# An antibody Fv on an Mrr-like N-terminal domain: reading the interface one mutation at a time

The target is a restriction system protein Mrr-like N-terminal domain-containing protein from Lactobacillaceae, possibly one domain of a longer protein: MFDYTTATRDQKEEFLQDKILICLQATKQPMTNAQIREYLLKHVDELPANVTKLTTSKKGSVYSDFQIRVNMSITSLYKGGLVDHPKRGVTELTQLGKSINLNTGRKHMHKLIVEGWQK

The binder is an antibody Fv, a heavy and a light variable domain, numbered sequentially along each chain: VH: QVQLVQSGGGVVQPRRSLRLSCAASGFTFSNYFMHWVRQAPGKGLEWVAVIFDDGSSTYYADSVKGRFTVSRDNSKNTLYLQMNSLRAEDTSVYYCARAEYYFDGGKLKSLYFATWGQGTLVTVSS VL: QPVLTQPPSASGSPGQRVTISCSGSSSNIGSSSFNWYQQLPGTAPKLLIYSNNRRPSGVPDRFSGSKSGTSASLAISGLQSEDEAVYYCAADLDSLNSPEVFGGGTKLTVL

Computed backbone of the complex, before any changes:
């Protein structure tokens, strides 16, 4: 079982990449970052109840760690060619993103993501 | 050749505004997170802000949050920093920087700045 | 808040080896990757070391980096007059969109 609370930044983002892909495949429509976060909070049981209240800064300015991890995970899917942004702050699947079955295509998706970040 | 060329600095009075520009060339600008880093005279480096590759998310250091706005125009390959309500302590050389990422074993391990602009001096004095 | 502490100055003669330390103040830094930047007088910073010990293309192998726990070290062997600069360590924090915390810098003088 994935333990989101104790996971590293990298582990959280890899986990969320999968869940965001599933979200977009299930909803079959463009979604805003906030709509994606709401879907994940409703449908992903591994997320702790207080996930949106965790802080990331000691400097008095507080950002949601969950919001950052989701935004970075969306960027990774974009870099891998799995999603597009039809306009700022909106995400939708590409044809490639629609075709990925995580049961058989997870390694391929992660390779595309790494290659996309290295371009 | 990868290049970041900055403009827009100057001397301004406190509580006034200034806009900095950073023009990118030699790479696909829309693929990269962009950052602002500043350096007060005789002092060290201080991270200021980041904007995501598509402009969808921005984050700021506590010292500038609510006063500075980072933005980008990917059609013009240009990064901006709008600085409002300027204070004497904002006096610095401002650098734009391109974020780079290192992967090991297929995992994102670190972020660093391999490409910097030449720097733009902003002086806030009464 | 995390702080990276560097000695304010260091010195060496041509041909010698100099080591510059960088000490973290919290356990967060223990999981971070360290970078090093060189800043020549009047110029922008230049990346010297990333991910603790990796050199970008064009940086000579006489520059090396290492990490131990919350501390990092930059070693410069075969010191040359053009190495006179300020050297900054930086750490990539896991918990924030601020990707790096910078040390205060070490001014290296070549005697």
């Amino acid at each position: 079982m994935f333990d989101y609370t104790t996971a590293t930044r990298d582990q959280k983002e890899e986990f969320l990449q999968d869940k965001i892909l599933i979200c977009l495949q299930a909803t079959k429509q463009p979604m805003t970052n906030a709509q994606i976060r709401e879907y994940l909070l409703k449908h992903v049981d591994e997320l702790p109840a207080n996930v949106t209240k965790l802080t990331t800064s000691k400097k008095g300015s507080v950002y949601s760690d969950f919001q950052i991890r989701v935004n970075m995970s969306i960027t990774s899917l974009y870099k891998g060619g799995l999603v597009d942004h039809p306009k700022r702050g909106v995400t939708e699947l590409t044809q490639l993103g629609k075709s990925i079955n995580l049961n058989t295509g997870r390694k391929h998706m992660h390779k595309l993501i790494v290659e996309g970040w290295q371009k | 050749q990868v290049q970041l060329v900055q403009s827009g600095g100057g001397v301004v009075q406190p509580r006034r505004s200034l806009r900095l520009s950073c023009a990118a060339s030699g790479f696909t600008f829309s693929n990269y997170f962009m950052h602002w880093v500043r350096q007060a005279p005789g002092k060290g480096l201080e991270w200021v802000a980041v904007i995501f590759d598509d402009g969808s998310s921005t984050y700021y250091a506590d010292s500038v949050k609510g006063r500075f706005t980072v933005s980008r125009d990917n059609s013009k390959n240009t990064l901006y920093l709008q600085m409002n309500s300027l204070r004497a302590e904002d006096t610095s050389v401002y650098y734009c920087a391109r974020a780079e990422y290192y992967f090991d074993g297929g995992k994102l391990k670190s972020l660093y700045f391999a490409t910097w602009g030449q720097g733009t001096l902003v002086t806030v004095s009464s | 808040q995390p702080v990276l502490t560097q000695p304010p100055s260091a010195s060496g003669s041509p041909g010698q080896r100099v080591t510059i330390s960088c000490s973290g103040s919290s356990s967060n830094i223990g999981s971070s990757s360290f970078n090093w930047y060189q800043q020549l007088p009047g110029t922008a910073p230049k990346l010297l070391i990333y991910s603790n010990n990796r050199r970008p293309s064009g940086v000579p192998d006489r520059f090396s980096g290492s990490k131990s726990g919350t501390s990092a070290s930059l070693a410069i062997s075969g010191l040359q007059s053009e190495d006179e600069a300020v050297y900054y360590c930086a750490a990539d924090l896991d918990s924030l969109n601020s990707p790096e915390v910078f040390g205060g810098g070490t001014k290296l003088t070549v005697l």

## The site and the starting contacts

The modelled site lies mostly on the target's helices, with a few loop residues at its edge. In the starting design, heavy Phe33, Tyr101 and Phe103 gather around the target's Trp117, an aromatic patch suited to aromatic partners. Heavy Asp53 forms a salt bridge with the target's Lys79, and light Asp92 and Asp94 do the same with its Arg9. Heavy Ser57 and Tyr59 hydrogen-bond to its Asn71.

Both the structures and the outcomes below are computed, not measured in a laboratory. Each step changes the parent, meaning the best design so far, and a mutation is kept only if the result is predicted to beat that parent.

## Heavy CDR-H3 and CDR-H2

How would mutating heavy glutamate 100 to isoleucine, in CDR-H3, change the interaction with the target?

Prediction: It would strengthen it, by a large margin, so Ile100 joins the parent. Neither Glu100 nor Ile100 makes a steady contact with the target. The one recorded gain is elsewhere, where the backbone of heavy Asp54 now hydrogen-bonds to the target's Arg88. The contacts don't really explain so large an effect.

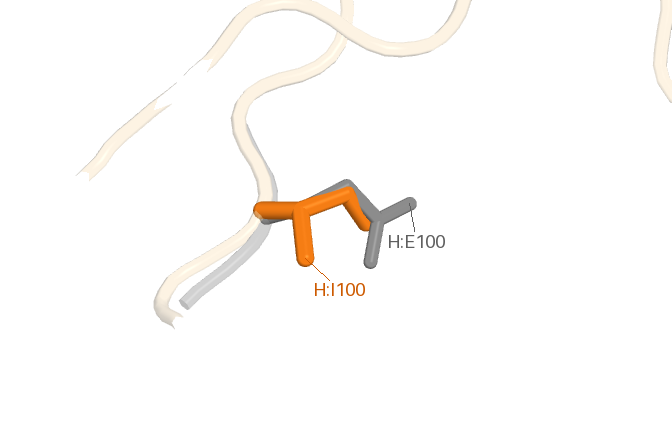
Heavy glutamate 100 to isoleucine, with the old side chain in gray and the new one in orange; no target residue (blue) is close enough to be drawn. Throughout, dashed lines are the polar contacts of just the one model drawn; only those that persist from model to model count as bonds in the text.

Is heavy serine 57 to aspartate, in CDR-H2, a neutral change as far as binding goes?

Prediction: No, it's strongly detrimental, and the parent keeps Ser57. In the parent, Ser57 hydrogen-bonds to the target's Asn71. With Asp57 the modelled placement is too uncertain for its contacts to be read. A likely factor is that aspartate brings a negative charge to a spot where a small, neutral, polar side chain had been working.

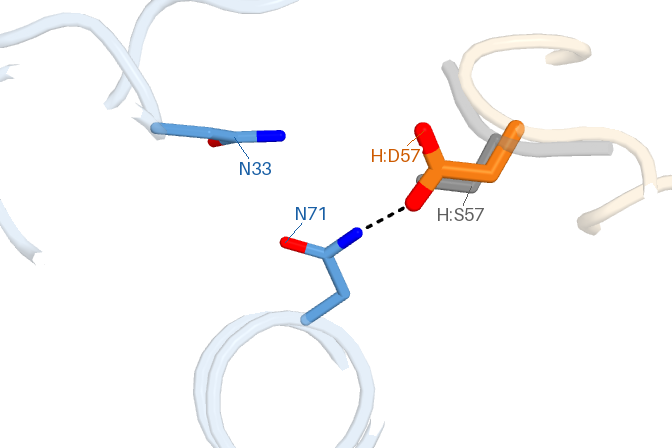
Heavy serine 57 to aspartate, shown with the target's Asn33 and Asn71.

## Light CDR-L3 and heavy CDR-H1

Is the light leucine 96 to alanine variant, changed in CDR-L3, predicted to be the better binder here?

Prediction: Yes, predicted much better, and Ala96 joins the parent. Leu96 only grazes the target's Arg69, and Ala96 does little more, brushing Thr56 and Arg69. The larger changes are in heavy CDR-H3: the backbone of Gly106 now hydrogen-bonds to the target's Glu14 and Gln17, and Lys107 rests against its Asp10. Asp54 loses its contact with His85. Perhaps the smaller side chain lets the two chains settle closer to the target.

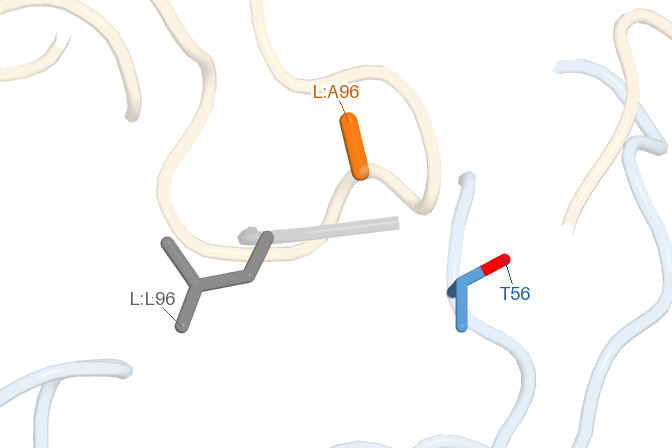
Light leucine 96 to alanine, the old binder laid onto the new pose, with the target's Thr56.

How would mutating heavy tyrosine 32 to threonine, in CDR-H1, change the interaction with the target?

Prediction: It would weaken it greatly, so Tyr32 stays. The tyrosine side chain hydrogen-bonds to the backbone of the target's Lys119, while Thr32 makes only slight contact with Lys79. Backbone hydrogen bonds from heavy Asp54 and Gly106 disappear as well. Threonine keeps a hydroxyl group but is much smaller, so it probably cannot reach what tyrosine reached.

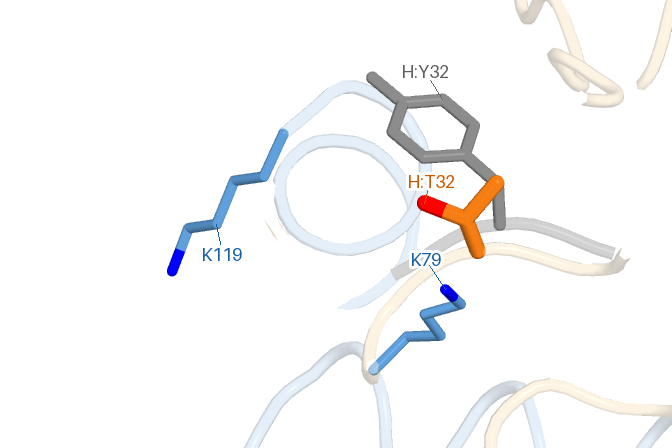
Heavy tyrosine 32 to threonine, with the target's Lys79 and Lys119.

Is light asparagine 97 to leucine, in CDR-L3, a neutral change as far as binding goes?

Prediction: No, it's detrimental, and Asn97 remains in the parent. Asn97 sits against the target's Thr56 and Tyr63; Leu97 turns to Ile68 instead. That is a reasonable greasy pairing, yet the Gly106 hydrogen bonds and the Lys107 contact with Asp10 are lost from the heavy chain. The bulkier side chain may cost more in the surrounding fit than its own contact returns.

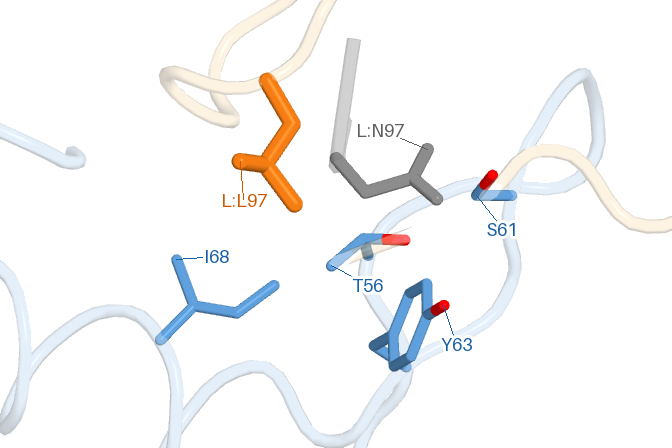
Light asparagine 97 to leucine, with the target's Thr56, Ser61, Tyr63 and Ile68.

## Heavy CDR-H2 near Lys79 and Arg88

Is the heavy aspartate 53 to glutamate variant predicted to be the better binder here?

Prediction: No, predicted far worse, and Asp53 stays. Asp53 forms a salt bridge with the target's Lys79. Glutamate carries the same charge, but its position in the model is not reliable enough to say what it touches. Since charge is unchanged, the extra length is the likeliest culprit.

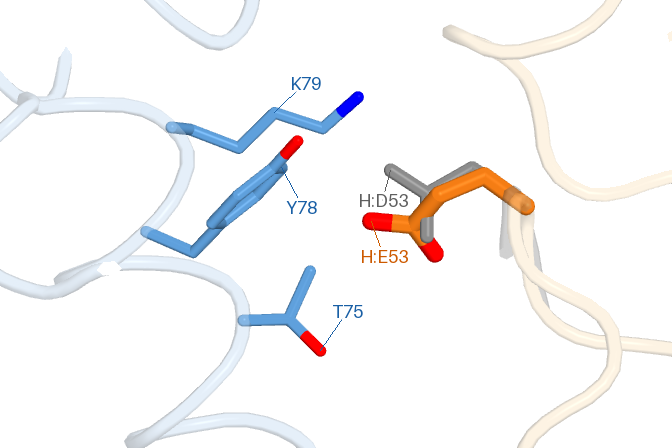
Heavy aspartate 53 to glutamate, the variant laid onto the earlier design's pose, with the target's Thr75, Tyr78 and Lys79.

How would mutating heavy glycine 55 to glutamine change the interaction with the target?

Prediction: It would weaken it greatly, so Gly55 stays. Both residues make only slight contact with the target's Arg88, so the difference lies nearby. Asp54 regains its contact with His85 but loses its backbone hydrogen bond to Arg88. In CDR-H3, Tyr101 leaves Met72 and Gly106 loses Glu14. Glutamine's added bulk probably disturbs the loop.

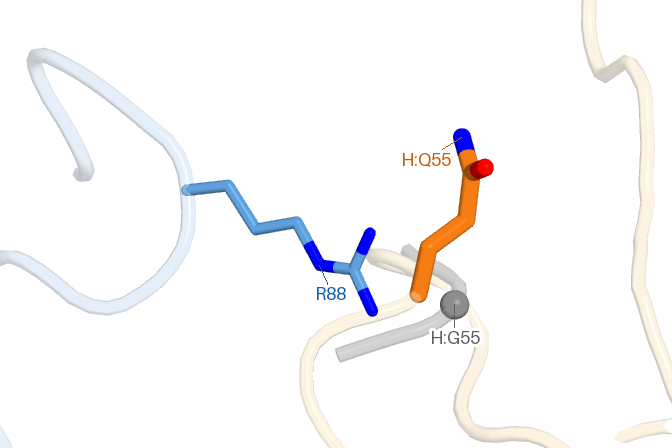
Heavy glycine 55 to glutamine, with the target's Arg88.

## Light CDR-L3 and heavy CDR-H1 near Met72

Is light serine 95 to tryptophan, in CDR-L3, a neutral change as far as binding goes?

Prediction: No, it's strongly detrimental, and Ser95 is kept. Here Ser95 has only light contact with the target's Thr56 and Asp65. Trp95 gains more, lying against Ile68 and Met72, but the heavy chain loses both Gly106 hydrogen bonds and the Lys107 contact with Gln11. So large a side chain probably pushes other parts of the interface out of place.

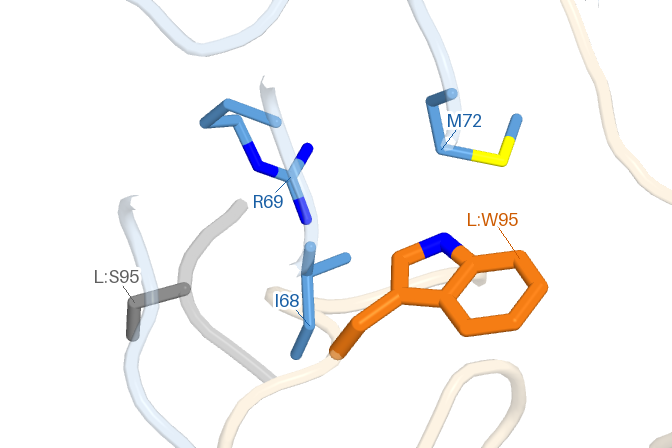
Light serine 95 to tryptophan, the old binder laid onto the new pose, with the target's Ile68, Arg69 and Met72.

Is the heavy phenylalanine 33 to alanine variant, changed in CDR-H1, predicted to be the better binder here?

Prediction: No, predicted worse, and Phe33 stays. Phe33 nestles among the target's Met72, Thr75 and Trp117, whereas Ala33 has only a glancing contact with Leu54. The whole binder is also posed differently, so the contacts cannot be compared one for one. Losing a large aromatic group from a greasy, aromatic patch is a plausible cause.

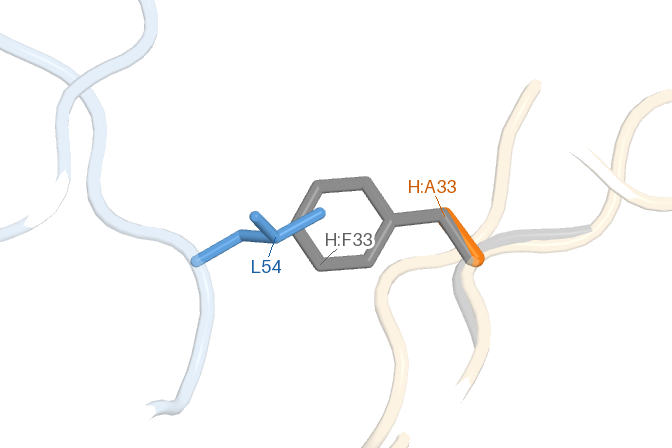
Heavy phenylalanine 33 to alanine, the old binder laid onto the new pose, with the target's Leu54.

## Light CDR-L3 and heavy CDR-H3 across the site

How would mutating light asparagine 97 to aspartate change the interaction with the target?

Prediction: It would weaken it greatly, so Asn97 stays for now. The contacts with the target's Thr56 and Tyr63 vanish and nothing steady replaces them. The Gly106 hydrogen bonds and the Lys107 contact with Asp10 go too. Aspartate is nearly the same size as asparagine, so the added negative charge is the likely problem.

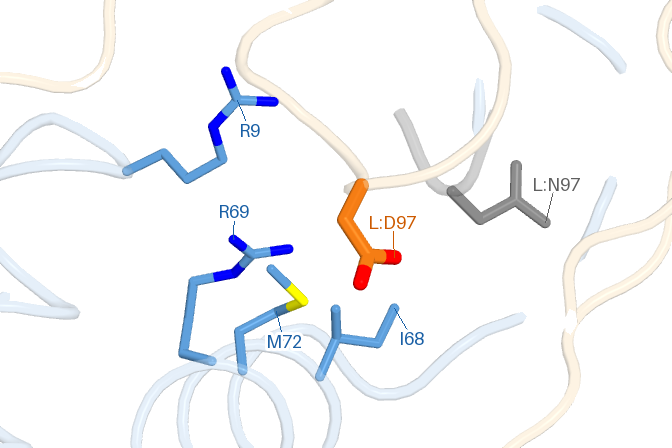
Light asparagine 97 to aspartate, the old binder laid onto the new pose, with the target's Arg9, Ile68, Arg69 and Met72.

Is heavy lysine 107 to serine, in CDR-H3, a neutral change as far as binding goes?

Prediction: No, it's detrimental, and Lys107 stays. Lysine lies along the target's Asp10, Gln11 and Glu14 and forms a salt bridge with Glu14; Ser107 keeps only Asp10. Gly106 loses its hydrogen bond to Glu14, and light Asn97 loses Tyr63. The missing positive charge, facing two acidic residues, probably accounts for much of this.

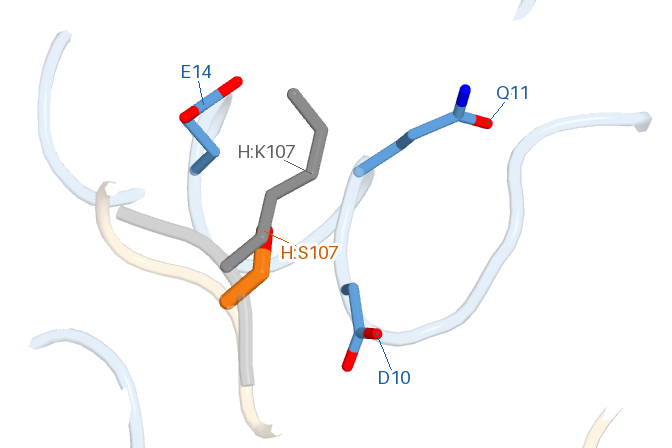
Heavy lysine 107 to serine, with the target's Asp10, Gln11 and Glu14.

Is the light asparagine 97 to glycine variant predicted to be the better binder here?

Prediction: Yes, predicted better, and Gly97 joins the parent. The side-chain contacts with the target's Thr56 and Tyr63 give way to a backbone hydrogen bond to Ser61. Nearby, heavy Tyr60 and Asp62 gain hydrogen bonds to Ser61 and Val62, and light Val3 meets Lys59, while light Leu93 loses its backbone hydrogen bond to Arg9. Having no side chain probably lets the loop come closer here.

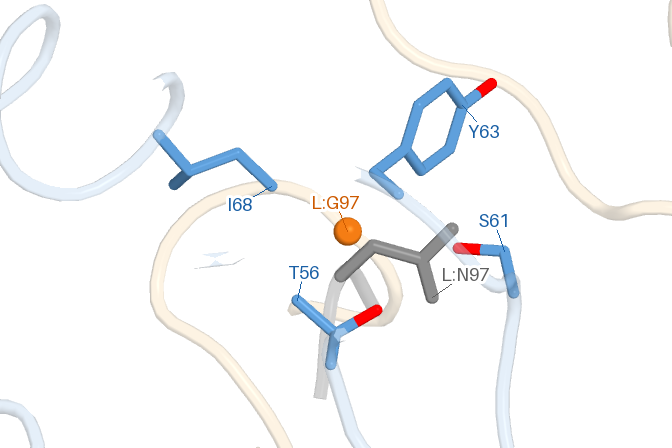
Light asparagine 97 to glycine, with the target's Thr56, Ser61, Tyr63 and Ile68.

## Around Asn71, Arg69 and Lys59

How would mutating heavy serine 57 to alanine change the interaction with the target?

Prediction: It would weaken it greatly, so Ser57 stays. Alanine is close to serine in size but has no hydroxyl. The hydrogen bond to the target's Asn71 is gone, leaving only faint contact. That loss is the likely reason.

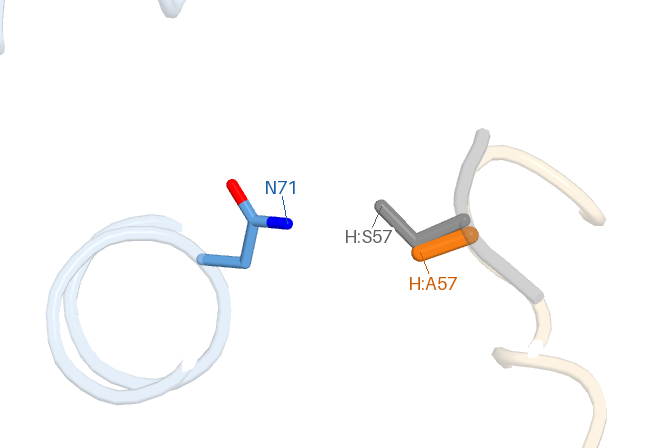
Heavy serine 57 to alanine, with the target's Asn71.

Is light serine 95 to glycine a neutral change as far as binding goes?

Prediction: No, it's strongly detrimental, and Ser95 stays. In the current parent, Ser95 hydrogen-bonds to the target's Glu13 and Arg69 and touches Arg9 and Met72. Gly95 keeps only a trace of Arg9. New contacts from heavy Leu108 and light Asp94 and Ala96 don't make up for this, and the Gly106 hydrogen bonds are lost. Glycine has no hydroxyl to offer, which probably matters most.

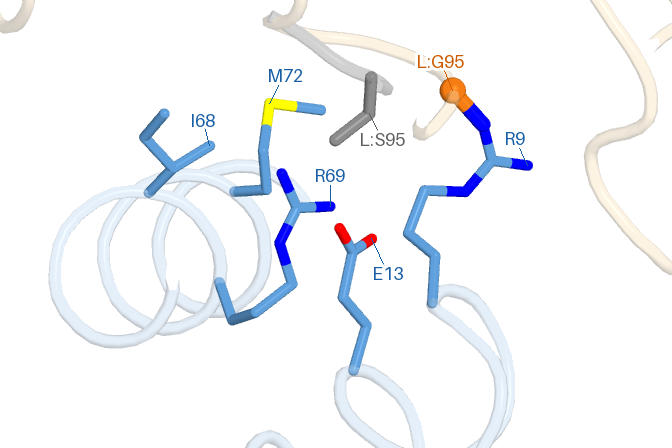
Light serine 95 to glycine, with the target's Arg9, Glu13, Ile68, Arg69 and Met72.

Is the heavy aspartate 104 to serine variant, changed in CDR-H3, predicted to be the better binder here?

Prediction: No, predicted far worse, and Asp104 stays. Asp104 only skims the target's Val114, and Ser104 makes no steady contact, so the site itself explains little. Elsewhere, Tyr32 loses Lys119, Asp62 loses Val62 and Gly106 loses Glu14, despite new contacts from heavy Phe103 to Gln118 and light Asp94 to Arg9. Why this mutation has such reach is unclear.

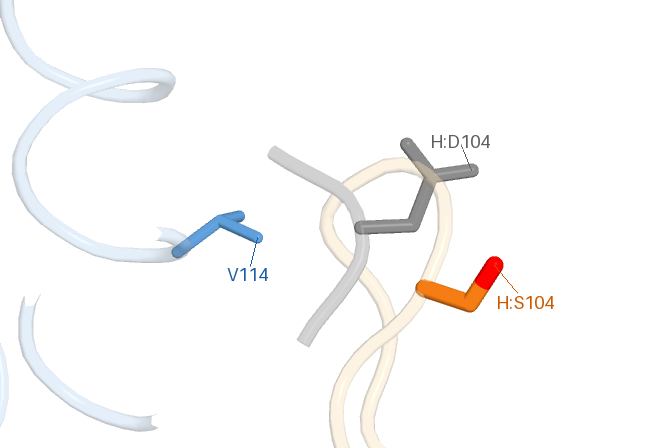
Heavy aspartate 104 to serine, with the target's Val114.

How would mutating light leucine 93 to glutamate, in CDR-L3, change the interaction with the target?

Prediction: It would weaken it greatly, so Leu93 stays. Leu93 rests against the target's Lys59; Glu93 drifts to slight contact with Arg9. Asp94 gains a salt bridge with Arg9 but leaves Ile68, and Ser95 leaves Met72. An acid near basic residues sounds favorable, but here it probably gives up useful nonpolar contact.

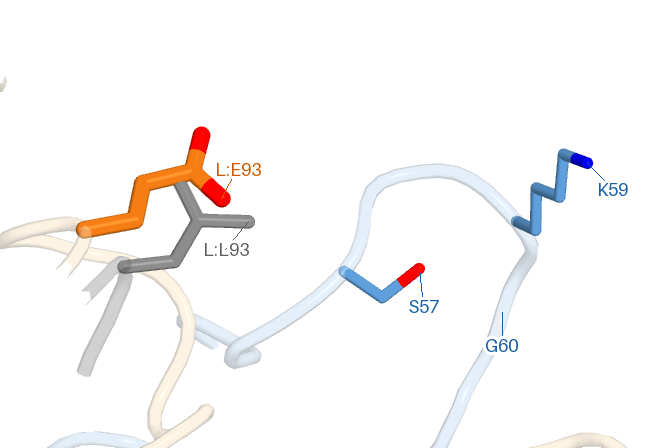
Light leucine 93 to glutamate, with the target's Ser57, Lys59 and Gly60.

## The final design and what this target wants

The best design overall carries heavy Ile100, light Ala96 and light Gly97, and is predicted to be far better than the start: VH: QVQLVQSGGGVVQPRRSLRLSCAASGFTFSNYFMHWVRQAPGKGLEWVAVIFDDGSSTYYADSVKGRFTVSRDNSKNTLYLQMNSLRAEDTSVYYCARAIYYFDGGKLKSLYFATWGQGTLVTVSS VL: QPVLTQPPSASGSPGQRVTISCSGSSSNIGSSSFNWYQQLPGTAPKLLIYSNNRRPSGVPDRFSGSKSGTSASLAISGLQSEDEAVYYCAADLDSAGSPEVFGGGTKLTVL

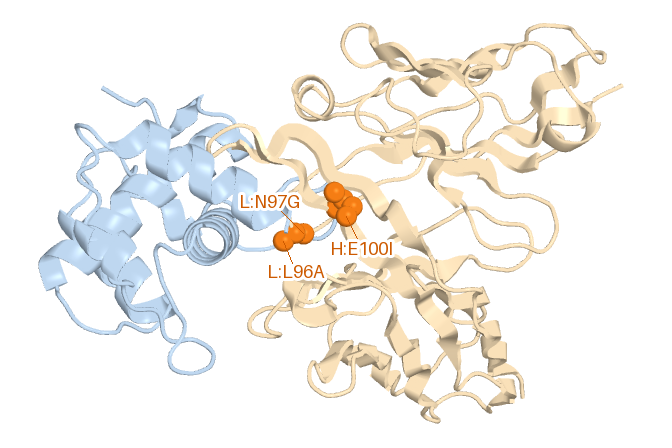
The whole final complex, target in pale blue and binder in pale orange, with the side chains that differ from the start as orange spheres.

On the heavy chain, the predictions favor an aromatic residue at 33 for the Met72 and Trp117 patch, and tyrosine at 32 to reach Lys119. Position 53 favors aspartate for Lys79, since even glutamate is predicted to do far worse. Position 57 favors serine: removing its hydroxyl and replacing it with an acid both fail in the model. Position 55 favors glycine over glutamine, and position 107 favors a positive charge facing Asp10 and Glu14.

On the light chain, position 93 favors a nonpolar side chain over an acid. Position 95 favors serine, with both the very large tryptophan and the bare glycine predicted far worse. Position 96 favors alanine over leucine, and position 97 favors glycine over asparagine, leucine and aspartate.

The things to avoid, then, are bulk in the tight parts of CDR-H2 and CDR-L3, and acids placed where a neutral side chain already fits. Heavy Ile100 and Asp104 are also favored, but their contacts don't show why. Heavy Tyr59 and light Asp92 make plausible contacts with Asn71 and Arg9 that no mutation here tests.